# Antibody substitutions against a bacterial KaiB domain-containing protein

The starting design was an antibody Fv seated against a helix and neighbouring loop of a bacterial KaiB domain-containing protein.

Target sequence: MTPNATIELRLYKAGNAPNSVRAVANALALCNEHGQTQQCELEIIDVLEYPWRALQDGVLVTPTLLRIRPKPTVRVIGDLSERNTVLVALDMA

Starting design: VH: QVQLVQSGAEVKKPGSSVKVSCKASGGTFRNYIIHWVRQAPGQGLEWMGIISIYFGIIYYNQRFKGRVTITADESTSTAYMELSSLRSEDTAVYYCARVSSGVIAVLAMNVWGQGTLVTVSS VL: DIVMTQTPLSLSVTPGQPASISCRSSQSVQDSNGDNYLHWYLQKPGQSPQLLIYEVSYRFSGVPDRFSGSGSGTDFTLKISRVEAEDVGVYYCMQTFDPPVTFGQGTKLEIK

In silico complex, binder last:
Amino acid sequence: MTPNATIELRLYKAGNAPNSVRAVANALALCNEHGQTQQCELEIIDVLEYPWRALQDGVLVTPTLLRIRPKPTVRVIGDLSERNTVLVALDMA
Amino acid sequence: QVQLVQSGAEVKKPGSSVKVSCKASGGTFRNYIIHWVRQAPGQGLEWMGIISIYFGIIYYNQRFKGRVTITADESTSTAYMELSSLRSEDTAVYYCARVSSGVIAVLAMNVWGQGTLVTVSS
Amino acid sequence: DIVMTQTPLSLSVTPGQPASISCRSSQSVQDSNGDNYLHWYLQKPGQSPQLLIYEVSYRFSGVPDRFSGSGSGTDFTLKISRVEAEDVGVYYCMQTFDPPVTFGQGTKLEIK
Repeated sequence: MTPNATIELRLYKAGNAPNSVRAVANALALCNEHGQTQQCELEIIDVLEYPWRALQDGVLVTPTLLRIRPKPTVRVIGDLSERNTVLVALDMA
Repeated sequence: QVQLVQSGAEVKKPGSSVKVSCKASGGTFRNYIIHWVRQAPGQGLEWMGIISIYFGIIYYNQRFKGRVTITADESTSTAYMELSSLRSEDTAVYYCARVSSGVIAVLAMNVWGQGTLVTVSS
Repeated sequence: DIVMTQTPLSLSVTPGQPASISCRSSQSVQDSNGDNYLHWYLQKPGQSPQLLIYEVSYRFSGVPDRFSGSGSGTDFTLKISRVEAEDVGVYYCMQTFDPPVTFGQGTKLEIK
């Protein structure tokens, strides 16, 4: 049996816009810190390179962080700078 | 409540064009992702294309060989599909459909317009 | 293009009996994470299509639990455990894995 605590995150960004750069840094930090207690996997996807994937995931704006697993899917919009707010939204606190 | 209301039925001659409108109410139109789908009489569903209004990303079904143009007007919350060089086999009901945000993320469509019958006859 | 093939194309079912509709794709609609981009729609007579099932097995809001979906990769099944008169219409599978989006041919369900 695999652990039930694996967290799968997807971050959609748009190129190297400043808010996208901040979101990448913040998502990496969040996933690395949480990985001490739960396995966390982060995929970073540029909408400009992979527009069909962004549409599939219902991405409306960038940057957007999705928790793909565990279900249900959770979305957090923005550069993820309010860390505690993001952790609560993702149920990762 | 999100609704999509389409323009009325049209009768067209071969070689002409038709532009079907799809007016959205409810929600934030700029954030919509809209498919266009048609259905010839007694036939199945055929996908024509999709638009993400916020990103301006558009995909077309290449089977229409560039005859389809999908646009949106944010000021009127209206999406449009124009089909040019009409042929008799383009006779169909044309639907717009909105992709659900949130839980239903996978481009599945949960809100459909009522359909617009376009009849192409000489 | 990913071709979606439904069987059967027509069903006639006694009320209260089960029904099963198969959808097969010409290519896998499963991504590297194991997610399958396969959805089911019902078009009742004279109406626009309506979403029944998304991502293989998740019932859309308001869809009765007698509808269930299963499968992965290239083979998918929609089941109705007990068919009711309101279930009459044409059922379509649809894939959103790769553009163009494609539908199955439809399965017409009628009551005997």

Binding was never measured; all structures and outcomes here are computed predictions. Numbering is sequential along each chain, with H: and L: marking the antibody's heavy and light chains and target residues left unprefixed.

H:Tyr59, H:Leu107, L:Pro99 and L:Val101 surrounded Trp52 on the target helix, while H:Phe55 covered Val47 and the loop from Val59 to Thr62. L:Asp35 and L:Glu55 formed salt bridges with Arg69 and Lys71, respectively.

## 1. L:P99W

L:Pro99 in CDR-L3 rested against Trp52. With tryptophan there, the binder was predicted to hold the target far more loosely than the starting design, which remained the working design. The variant could not be placed reliably, so crowding of Trp52 by the bulky indole is only a possible explanation.

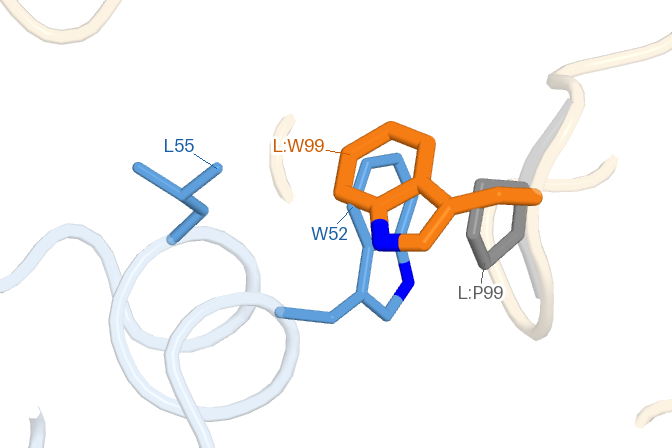
L:P99W laid onto the earlier pose near Trp52 and Leu55, with the old side chain gray, the new one orange and target residues blue. The close-ups each come from a single predicted structure, whose polar contacts are dashed; the discussion ignores those that don't recur across predictions.

## 2. L:Y37T

L:Tyr37 in CDR-L1 leaned on the helix residue Gln56. Benchmarked against the working design, the threonine variant ranked about equally for predicted binding and was dropped. Threonine only grazed Gln56, but H:Ile104 met Gly58 and L:Asn33 gained hydrogen bonds to Arg10 and Asp57, perhaps compensating.

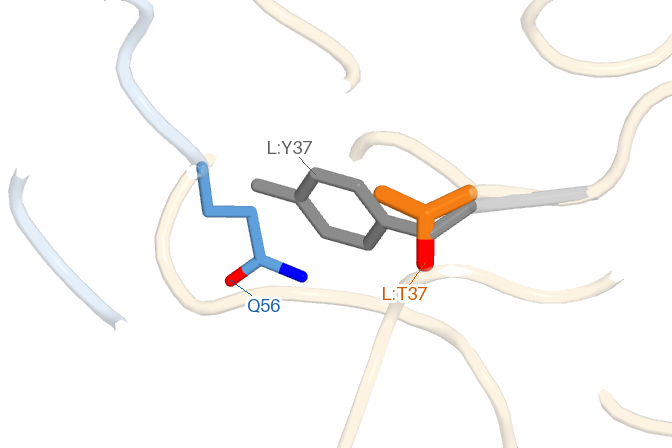
L:Y37T beside Gln56, with the old binder laid onto the new pose.

## 3. L:F97Y

L:Phe97 in CDR-L3 hydrogen-bonded to Trp52 and Gln56 through its backbone. Modelling placed the tyrosine variant level with the working design, which was retained. The same bonds persisted, and the added hydroxyl found no partner.

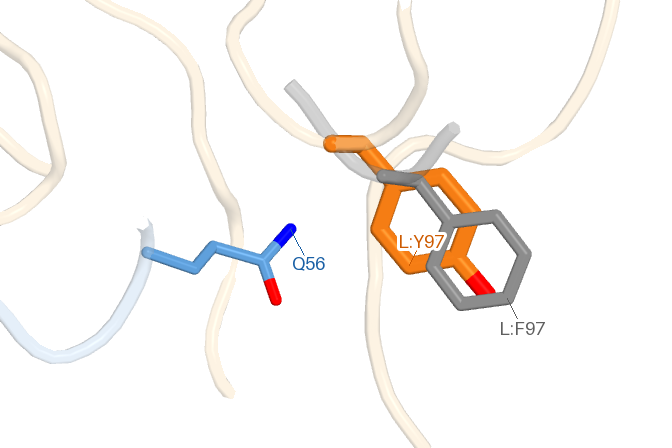
L:F97Y beside Gln56.

## 4. L:F97Q

The same backbone-bonded L:Phe97 became glutamine. Predicted affinity was on a par with the working design, and phenylalanine stayed. Glutamine kept the backbone bonds and added a hydrogen bond to Gln56, suggesting that the main chain mattered more here than the side chain.

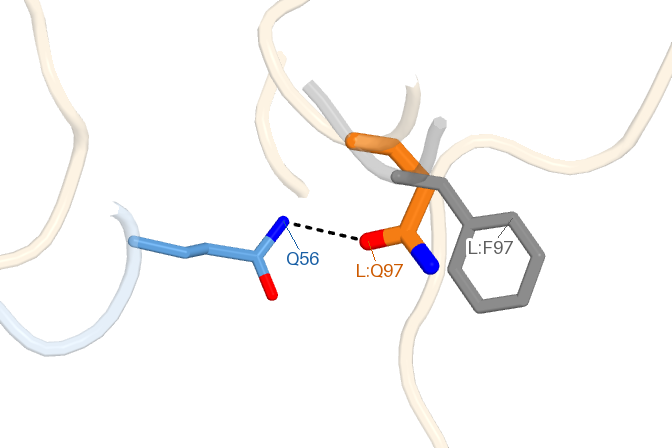
L:F97Q beside Gln56.

## 5. L:D31R

L:Asp31 in CDR-L1 lay just within reach of Arg10. Carrying arginine instead, the binder was essentially unchanged in modelled binding, and the substitution was set aside. The arginine hydrogen-bonded to Gln56 and lay against Arg53, where repulsion between positive charges may have cancelled any benefit.

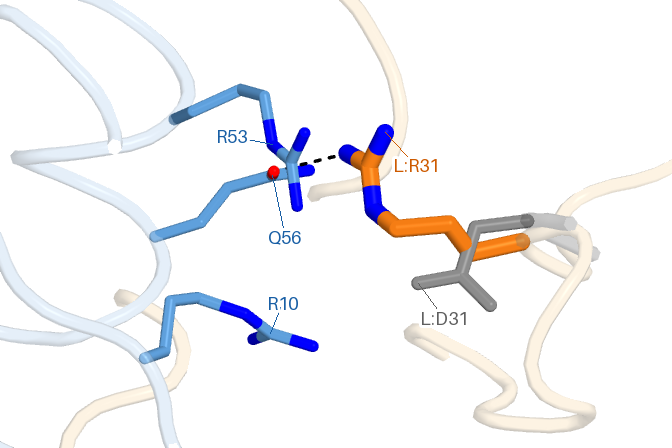
L:D31R with Arg10, Arg53 and Gln56.

## 6. L:T96N

L:Thr96 in CDR-L3 made backbone hydrogen bonds to Trp52 and Gln56. After substitution with asparagine, the binder was predicted to hold the target far more tightly, and it became the working design.

L:Asn96 kept only the bond to Gln56. Elsewhere, H:Asn31 moved from Leu60 to Val61 and H:Ile33 gained Gly58 and Leu60, while H:Tyr54 left Leu60 and H:Leu107 left Trp52. The local contacts do not explain the gain, though removing a β-branched side chain may have let the antibody settle differently.

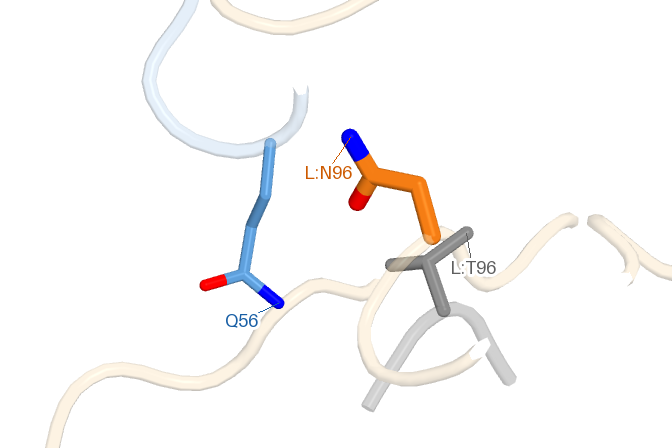
L:T96N beside Gln56.

## 7. L:F97Y

L:Phe97, still bonded through its backbone to Trp52 and Gln56, became tyrosine again, now next to L:Asn96. The variant ranked about equally with the working design for computed binding and was not kept. Its contacts were unchanged, again pointing to a backbone role.

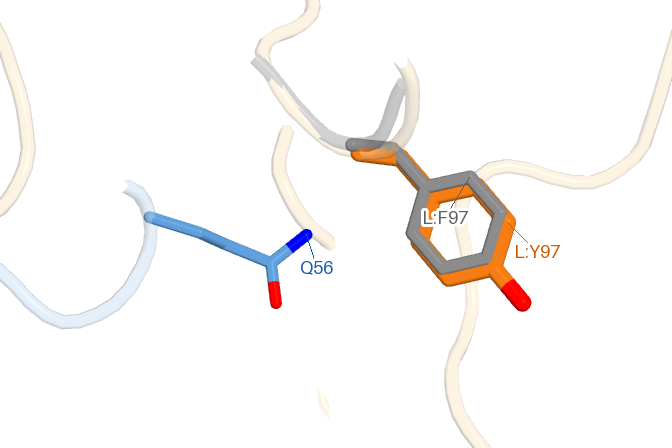
L:F97Y with Gln56.

## 8. L:N96 background, H:Y54F

H:Tyr54 in CDR-H2 sat against Val61 in the target loop. The prediction put phenylalanine level with the working design, so tyrosine stayed. The ring still met Val61, a nonpolar contact that apparently needed no hydroxyl.

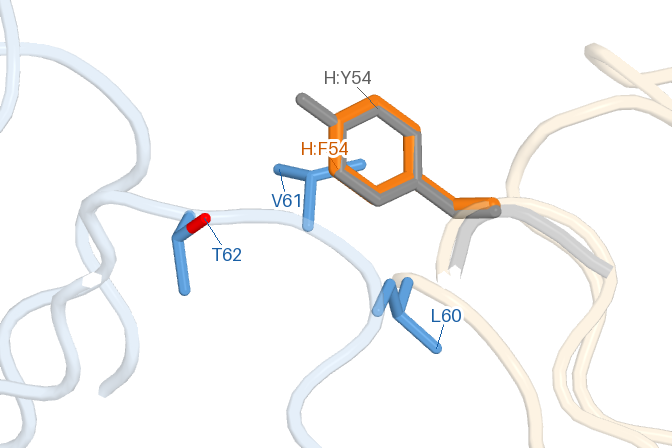
H:Y54F with Leu60, Val61 and Thr62.

## 9. H:I33V

H:Ile33 in CDR-H1 touched Leu55, Gly58 and Leu60. With valine, expected affinity roughly matched the working design, which was retained. The shorter side chain kept only Leu60, but a new hydrogen bond from L:Asn96 to the Gln56 backbone may have offset the lost packing.

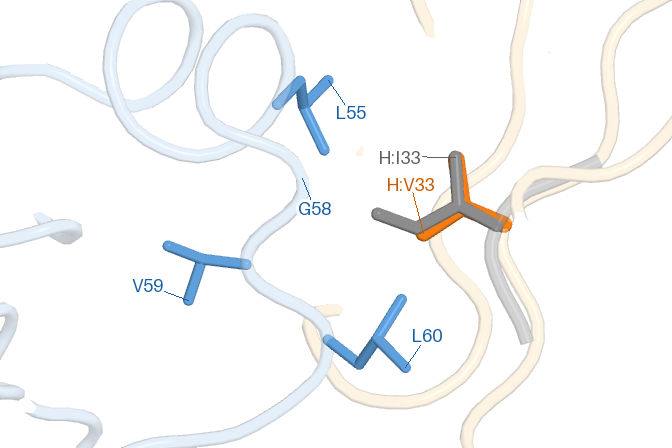
H:I33V with Leu55, Gly58, Val59 and Leu60.

## 10. H:L107P

H:Leu107 in CDR-H3 now lay against Asp57 at the end of the helix. Carrying proline, the binder was improved in predicted binding and became the working design, with L:T96N retained.

Proline kept the Asp57 contact. Hydrogen bonds appeared elsewhere, from H:Tyr54 to the Thr62 backbone, L:Asn33 to Glu43, and L:Asn96 to the Gln56 backbone. Proline restricts backbone rotation, so it may have held CDR-H3 in a shape that suited the wider interface.

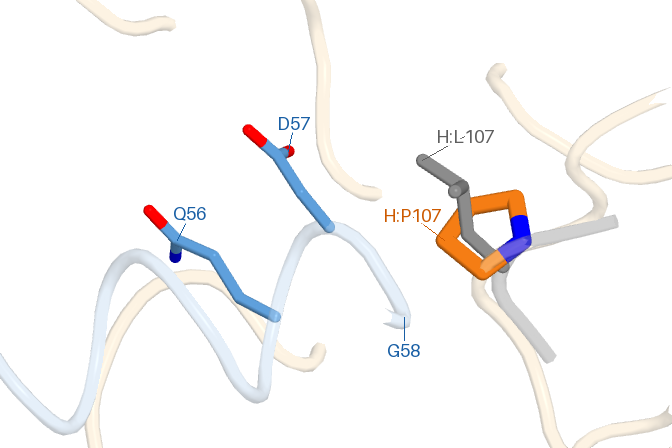
H:L107P with Gln56, Asp57 and Gly58.

## 11. H:Y54F

H:Tyr54 now bonded to the Thr62 backbone as well as touching Val61. With phenylalanine, the binder was modelled as holding on about as tightly as the working design, and it was not adopted. The Val61 contact survived, while the hydroxyl's bond and a salt bridge from L:Asp31 to Arg10 disappeared. Neither seemed essential.

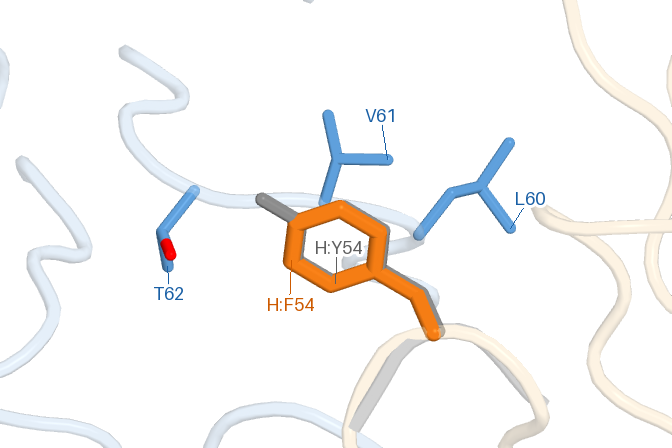
H:Y54F beside Leu60, Val61 and Thr62.

## 12. L:Y58I

L:Tyr58 in CDR-L2 rested on the loop residue Lys71. Against the working design, the isoleucine variant ranked about equally for predicted binding and was dropped. Isoleucine preserved the contact, suggesting that no ring was needed, and the H:Ser100 backbone gained a hydrogen bond to Arg75.

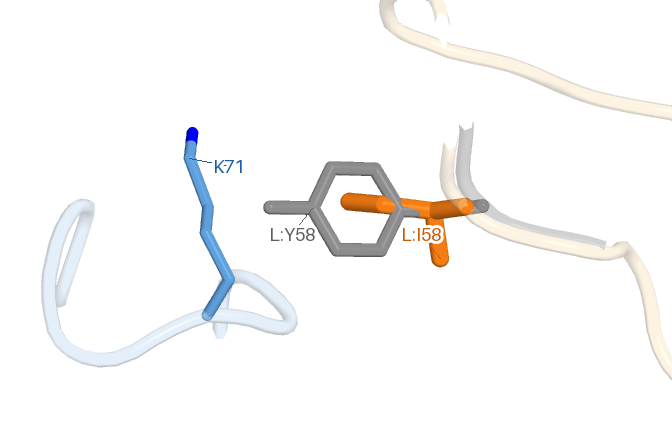
L:Y58I beside Lys71.

## 13. L:Y58Q

L:Tyr58, lying against Lys71, next became glutamine. Modelling placed this variant level with the working design, and tyrosine stayed. Glutamine only brushed Lys71 and Pro72, and the L:Asp31 bridge to Arg10 was lost. Packing at this position probably contributed little.

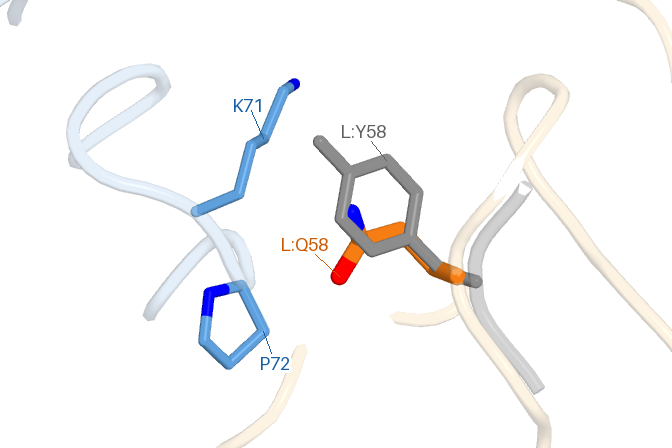
L:Y58Q with Lys71 and Pro72.

## 14. L:N96I

L:Asn96 now made backbone hydrogen bonds to Trp52 and Gln56, while its side chain touched Gln56 and bonded to that residue's backbone. With isoleucine, predicted affinity was on a par with the working design, so asparagine remained.

Isoleucine kept the bonds from its own backbone and nestled against both residues. H:Tyr54 and H:Tyr59 lost their hydrogen bonds to Thr62 and Trp52, and L:Asp31 its salt bridge. Nonpolar contact may have balanced these losses. Since isoleucine is also β-branched, branching alone seems unlikely to explain the earlier difference from threonine.

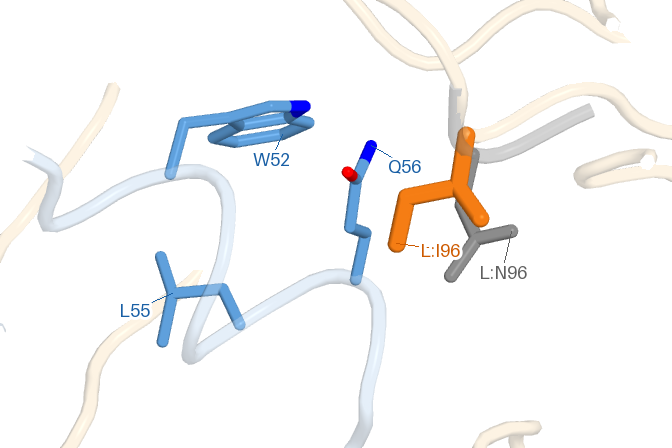
L:N96I with Trp52, Leu55 and Gln56.

## 15. H:S52M

H:Ser52 in CDR-H2 scarcely reached Leu55. Carrying methionine, the binder was impaired in predicted binding relative to the working design and was discarded.

Methionine pressed against Ala54 and Leu55, H:Trp47 met Trp52, and the H:Ser100 backbone bonded to Arg75. However, H:Ile33 lost Gly58, H:Phe55 lost Val59 and H:Tyr59 lost Leu55. The longer side chain probably made its contacts by displacing its neighbours.

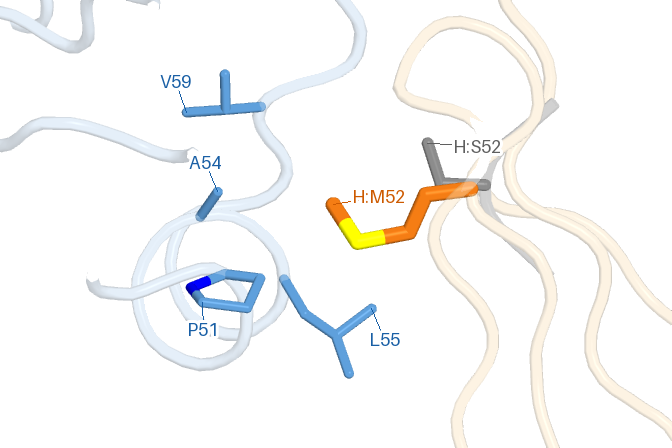
H:S52M with Pro51, Ala54, Leu55 and Val59.

## 16. L:P99S

L:Pro99 still lay against Trp52. With serine, the binder was expected to hold on about as tightly as the working design, and proline stayed. Serine also touched Trp52, although the L:Asp31 salt bridge and the L:Asn96 backbone bond to Trp52 were lost. Alongside the tryptophan result, this suggested that small size mattered more than the proline ring.

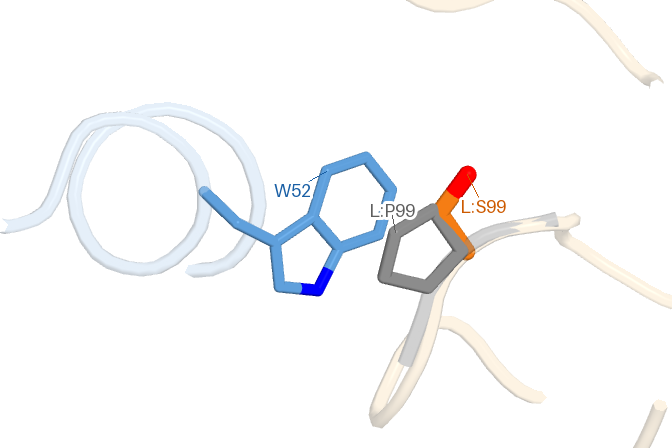
L:P99S beside Trp52.

## 17. H:V99I

H:Val99 in CDR-H3 made only glancing contact with Gly58. The isoleucine variant ranked about equally with the working design for computed binding and was not kept. It merely skimmed Gly58, Leu60 and Arg75, so the extra carbon probably buried little surface.

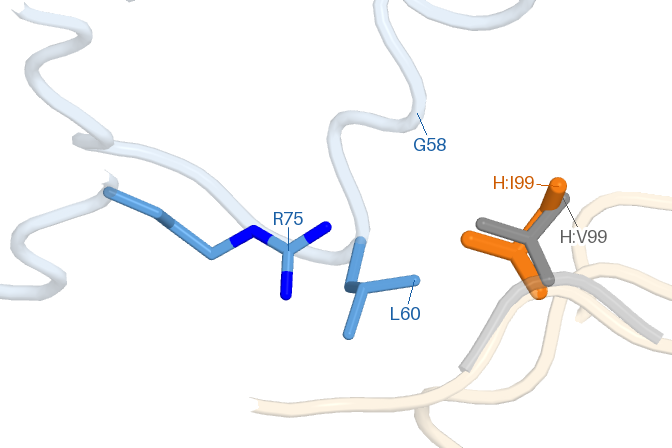
H:V99I with Gly58, Leu60 and Arg75.

## The final design and what the target favors

The best was design 10, L:T96N + H:L107P, predicted to bind far better than the starting design and placed on the target with confidence.

Final sequence: VH: QVQLVQSGAEVKKPGSSVKVSCKASGGTFRNYIIHWVRQAPGQGLEWMGIISIYFGIIYYNQRFKGRVTITADESTSTAYMELSSLRSEDTAVYYCARVSSGVIAVPAMNVWGQGTLVTVSS VL: DIVMTQTPLSLSVTPGQPASISCRSSQSVQDSNGDNYLHWYLQKPGQSPQLLIYEVSYRFSGVPDRFSGSGSGTDFTLKISRVEAEDVGVYYCMQNFDPPVTFGQGTKLEIK

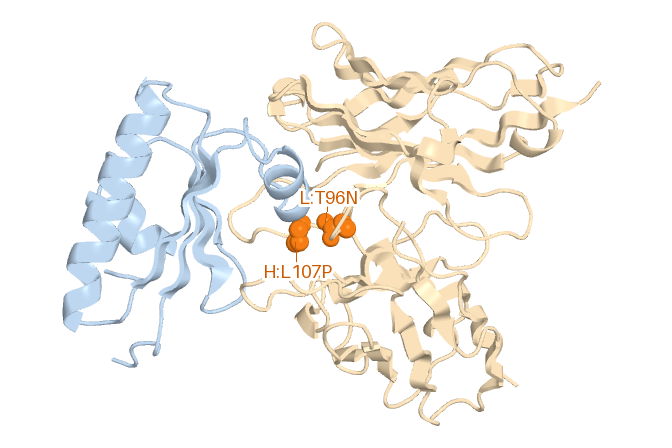
The whole final complex, with the target pale blue, the binder pale orange and the L:T96N + H:L107P side chains as orange spheres.

The predictions favored nonpolar and aromatic cover for the target's helix and adjoining loop: H:Tyr59, L:Pro99 and L:Val101 around Trp52, H:Ile33 and H:Ile50 on Leu55, and rings at H:54 and H:55 by Val61. Backbone hydrogen bonds tied CDR-L3 to Trp52 and Gln56, and CDR-H3 to Thr73 and Arg75. Acidic L:Asp35 and L:Glu55 faced the basic patch of Arg10, Arg69 and Lys71, though neither was varied.

The predicted gains came from asparagine at L:96, where isoleucine later did about as well, and proline at H:107, both apparently acting through the overall fit. L:97 and L:58 tolerated varied side chains, and an extra hydrogen bond alone did not ensure a gain. The predictions favored keeping L:99 and H:52 small and avoiding bulk where they face the helix.